# Substitutions in a nanobody directed at ribosome-binding factor A

The target was bacterial ribosome-binding factor A.

Target sequence: MPDEKRKRRIEELIQRELGRILLKHPKRGIFTKITLTSVSIAADLSVAKVFFSVFDEIKAEEAKKMLQEEAVFLRKSLAHDLNLRLTPRLNFIYDESIKRGQKLSELIDAAVASDERKRDT

Starting nanobody, numbered sequentially along the chain: QVQLQESGGGLVQAGGSLTLSCAVSGLTDAIEDVGWFRQAPGKEREFVAAINWDDGSTYYTDSVKGRFTISRDNAKNTVFLQMNSLKPEDTAVYYCAARLLLNIGKPSDEGIYNYWGQGTQVTVSS

All structures and outcomes described here were predicted computationally, and none was measured.

## The CDR loops

The L27I, D54Y, L101M variant was predicted to engage the target less strongly than the starting nanobody, which served as the template. L27 in CDR1 had rested against target E17, D54 in CDR2 had formed a salt bridge with target K5, and L101 in CDR3 had packed against target R9 and I10. The variant could not be placed reliably. Losing the charge pair may have contributed, although the three effects could not be separated.

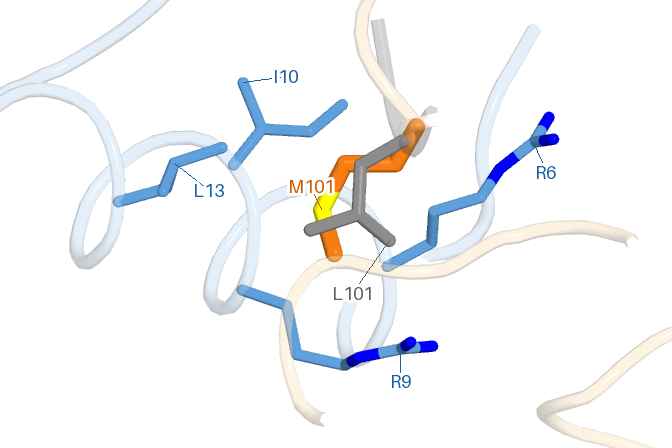
L101M beside target R6, R9, I10 and L13, with the old side chain in gray, the new one in orange and target residues in blue. Here and below, any dashes link polar atoms that lie close in one sampled model; the text goes by what most predictions agree on, which may be fewer bonds.

Following L102K and N114M in CDR3, the modelled complex was less stable. L102 had lain against target I10 and L84, a hydrophobic site presumably ill suited to lysine. N114 had hydrogen-bonded to the backbone of target N83, which a methionine side chain cannot readily do. No dependable binding geometry emerged.

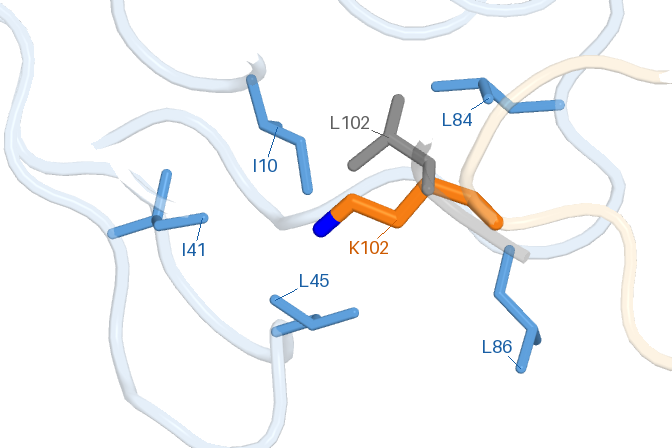
L102K among target I10, L45, L84 and L86.

D29P with L100R gave a worse predicted binder, with an uncertain orientation. Proline removed the salt bridge between D29 in CDR1 and target R16, and constrained the backbone. Arginine put a charge where L100 in CDR3 had met the apolar side chain of target L82. Either could have been responsible.

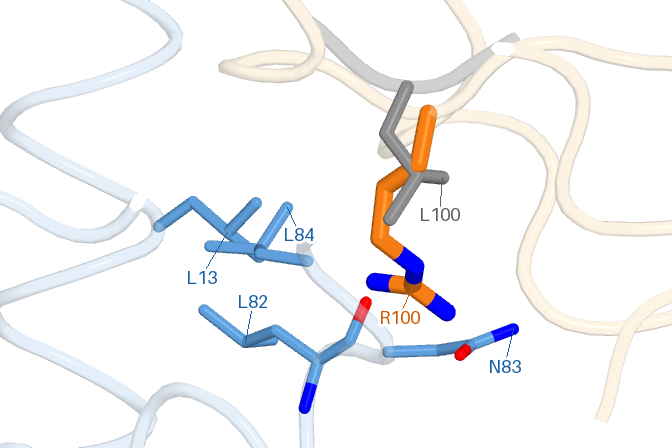
L100R near target L13, L82 and L84.

Taken together, R99K, I104P and G111K in CDR3 appeared to disfavor binding in the model. R99 had sat near the like charge of target R6, and lysine preserved that charge. I104 had packed against target P2 and L45, while G111 had made a backbone hydrogen bond to target R85. The variant's position was unresolved, perhaps because proline distorted the loop or lysine added a positive charge near target R85.

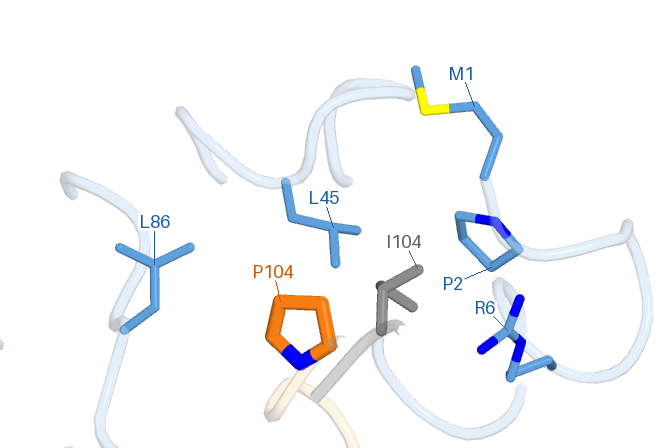
I104P near target P2, R6 and L45.

## Around target R6, R9 and L13

The E32R, R99S variant was expected to bind less strongly than the template, and had no well-defined placement. E32 in CDR1 had formed salt bridges with target R6 and R9, so the charge reversal probably turned attraction into repulsion. Any relief from removing the positive charge at binder position 99 was not enough to compensate.

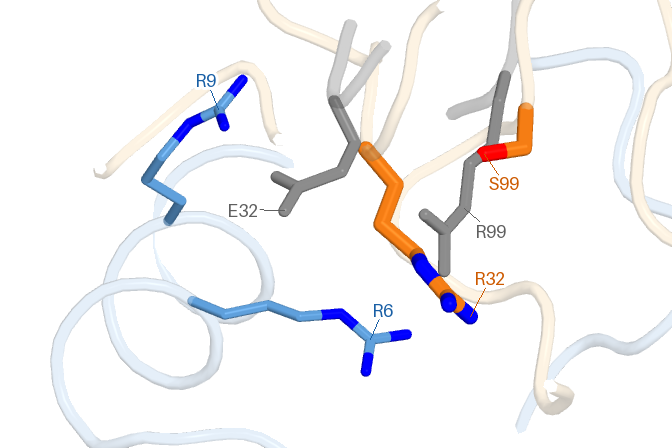
E32R and R99S with target R6 and R9.

With L100G and L101F, the complex was computed to be less stable. Glycine gave up the side chain that had touched target L82. Phenylalanine introduced a rigid ring against target R9 and I10, at a position whose backbone had bonded to target R6. Lost packing and crowding were both plausible causes, but the structure was too uncertain to distinguish them.

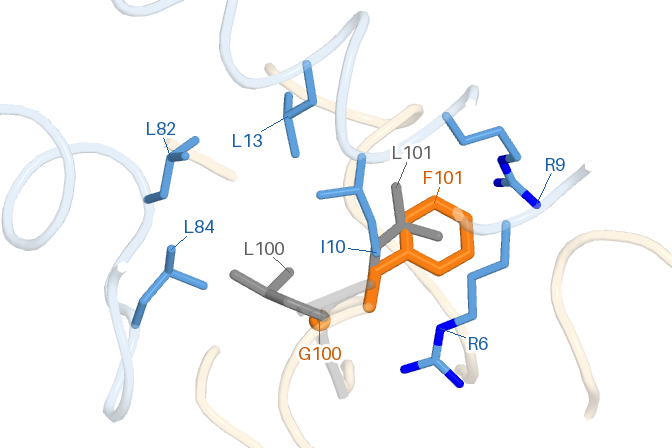
L100G and L101F with target R6, R9, I10, L13 and L82.

L27Q, A30L and L100W yielded a poorer predicted binder that found no settled position. Glutamine made the contact with target E17 more polar. The other substitutions enlarged residues already touching the target, A30 in CDR1 at target L13 and L100 at target L82, where space may have been limited.

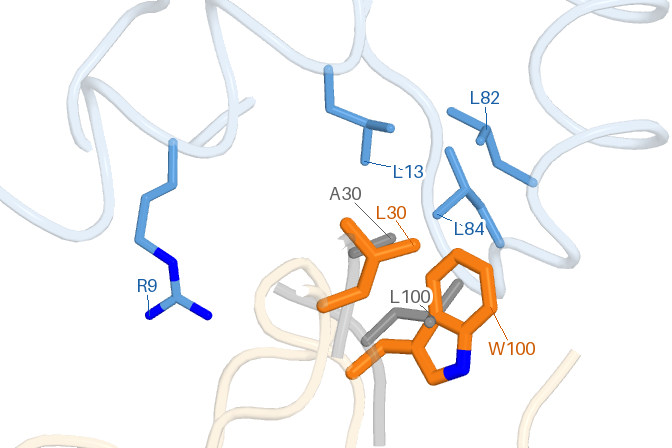
A30L and L100W near target R9, L13, L82 and L84.

As a set, A30Y, L102P and I112D appeared to weaken modelled binding, leaving the arrangement of the complex in doubt. Tyrosine added bulk against target L13, and proline shortened the side chain that had reached target I10 and L84. I112 in CDR3 had only grazed target R85, and an acid there did not rescue the combination.

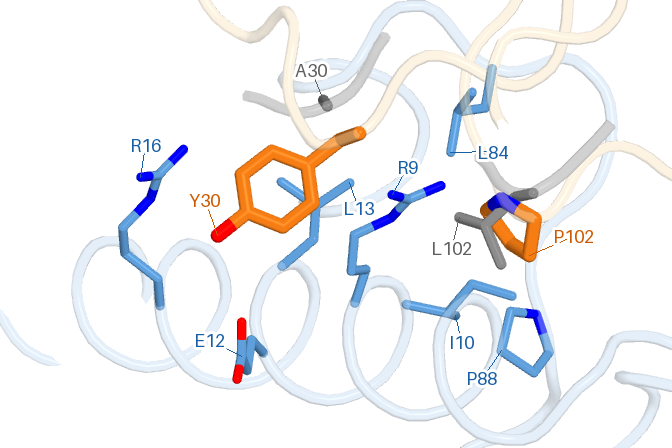
A30Y and L102P with target I10, L13, R16 and L84.

## CDR3 and the target segment from L82 to P88

The L101V, L102I, G111F variant was predicted to engage the target far more strongly than the template, and replaced it. V101 retained the backbone hydrogen bond to target R6 and the packing against target R9 and I10. I102 kept contact with target I10 and L84 and also reached target I14 and P88. F111 only brushed target R85, without the earlier backbone bond, while binder D29 gained a backbone bond to target R9. The β-branched side chains may have fitted the apolar surface better and steadied the loop, though no substitution was tested alone.

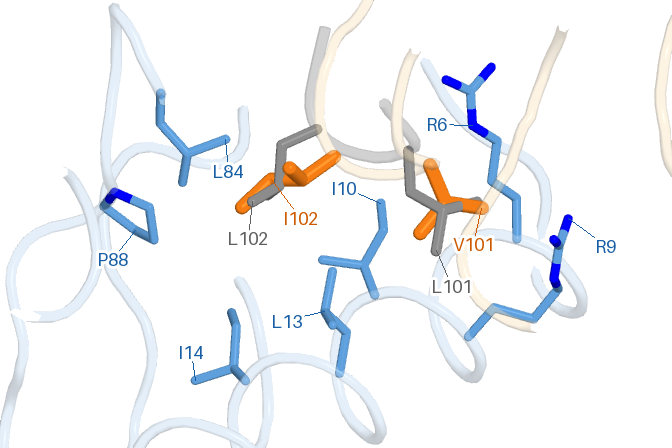
L101V and L102I against target R6, R9, I10, I14, L84 and P88.

After V101Q, I104W and N114H, the predicted complex was far less stable than that of the new template, and its geometry was unreliable. Glutamine brought a polar amide to target I10, and tryptophan may have been too large for the site at target P2 and L45. Histidine replaced an asparagine that had bonded to the backbone of target L82 and N83.

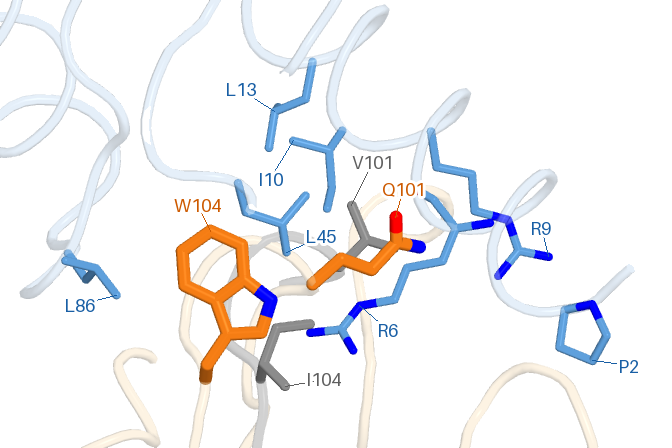
V101Q and I104W with target P2, R6, R9, I10 and L45.

N114G with Y115F produced a better predicted binder, which became the template. Both CDR3 residues gave up side-chain hydrogen bonds to the target backbone. G114 nevertheless kept its own backbone bond to target N83, and F115 packed against target L82 as well as N83. The polar groups thus seemed dispensable, possibly because such bonds barely repay the cost of displacing water. This also made the lost hydrogen bonds a doubtful explanation for the earlier N114M and N114H results.

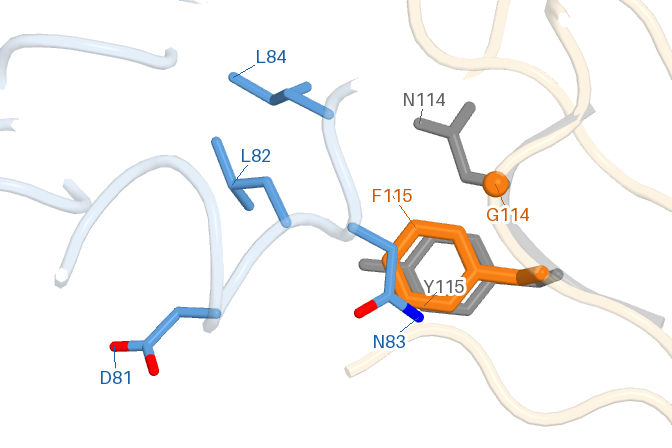
N114G and Y115F beside target D81, L82, N83 and L84.

In combination, L27H, I102Y and F115D appeared strongly unfavorable to modelled binding, and no credible complex was obtained. L27 had only skimmed the target in this template. More likely causes were a bulky tyrosine in the site formed by target I10, I14, L84 and P88, and a carboxylate replacing the ring against target L82.

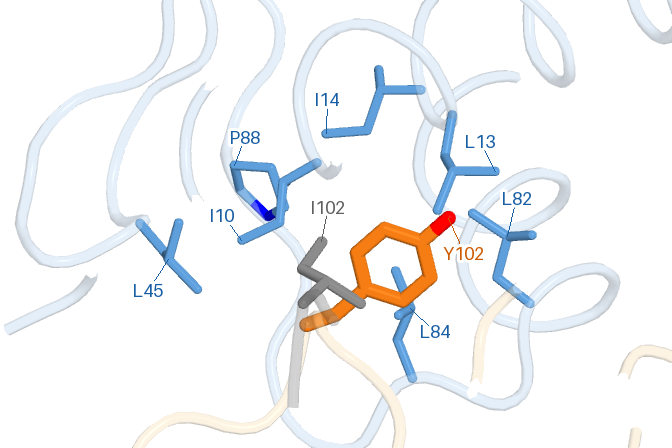
I102Y among target I10, I14, L84 and P88.

## CDR1 and the edges of the interface

The D29Y, I31W variant was computed to bind more strongly than the template and was carried forward. Y29 lost the salt bridge to target R16, but lay along the helix against target E12, L13 and R16 and hydrogen-bonded to target E17. Both substituted positions kept their backbone bonds to target R9, and W31 showed no new contact to explain a contribution of its own. Binder L27 now packed against target E17 and L82, and binder I102 against target L13. Broader packing apparently outweighed the lost charge pair.

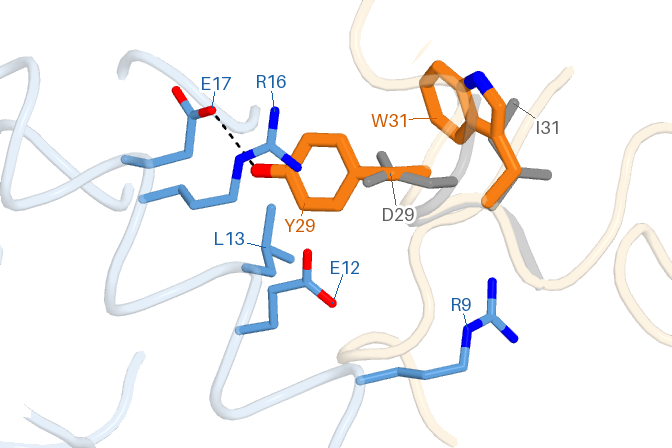
D29Y and I31W with target R9, E12, L13, R16 and E17.

Following R99E, I104K and G114Y, the modelled complex was much less stable and could not be defined with confidence. Glutamate should in principle have complemented target R6. However, lysine placed a charge against apolar target P2 and L45, and tyrosine may have crowded the backbone contact with target N83, so any benefit would have been hidden.

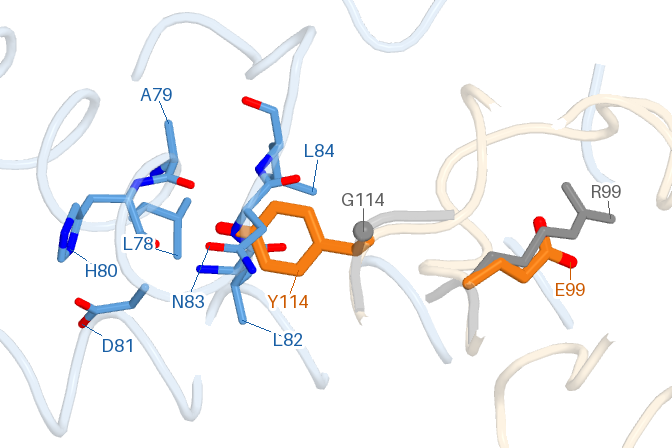
R99E and G114Y, with the variant overlaid on the template's pose and target residues L78 to L84 drawn.

A30K, I104A and F115I made a far worse predicted binder, with no trustworthy placement. Lysine put a long, charged side chain against target L13, alanine reduced the surface available to target P2 and L45, and isoleucine removed the flat ring at target L82 and N83. Each could have loosened the packing.

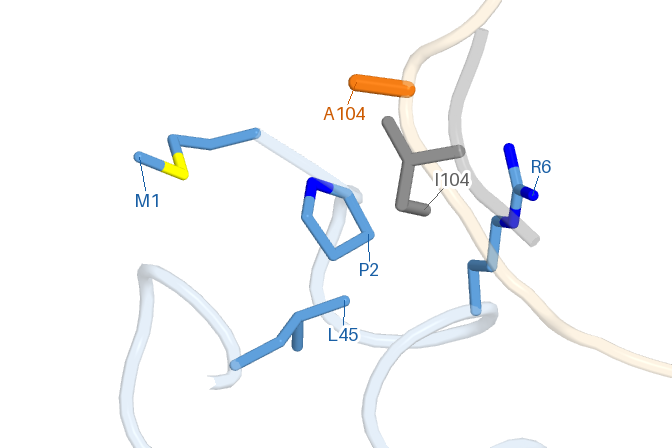
I104A near target P2, R6 and L45, with the variant overlaid on the template's pose.

## Requirements of the target

The best design carried D29Y, I31W, L101V, L102I, G111F, N114G and Y115F. Its predicted binding was far better than that of the starting nanobody, and its interface was modelled with confidence. In this complex F111 both packed against target R85 and made a backbone hydrogen bond to it.

Final sequence: QVQLQESGGGLVQAGGSLTLSCAVSGLTYAWEDVGWFRQAPGKEREFVAAINWDDGSTYYTDSVKGRFTISRDNAKNTVFLQMNSLKPEDTAVYYCAARLVINIGKPSDEFIYGFWGQGTQVTVSS

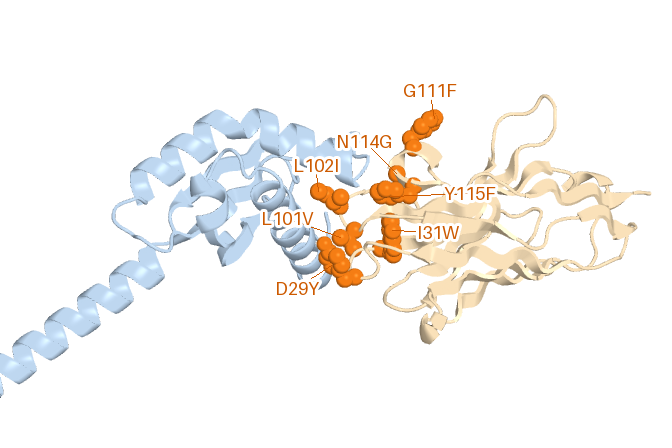
The whole final complex, with the target in pale blue, the binder in pale orange and the side chains that differ from the start as orange spheres.

The predictions favored a core of medium-sized aliphatic residues in CDR3. Binder L100, V101 and I102 covered the apolar surface around target I10, L13, I14, L82 and L84, while I104 met target P2 and L45. Around this core they favored aromatic rings at binder position 29, along the helix, and position 115, against target L82, with small residues at 30 and 114. The acids E32 and D54 remained paired with the basic target residues R6, R9 and K5, and backbone hydrogen bonds to target R6, R9 and N83 persisted through every accepted variant.

The predictions argued against charges, large rings, proline or much smaller side chains in the aliphatic core, against bulk at binder positions 30 and 114, and against reversing the charge of E32. Since every variant combined substitutions, these preferences were inferred from groups and remained uncertain for any single position.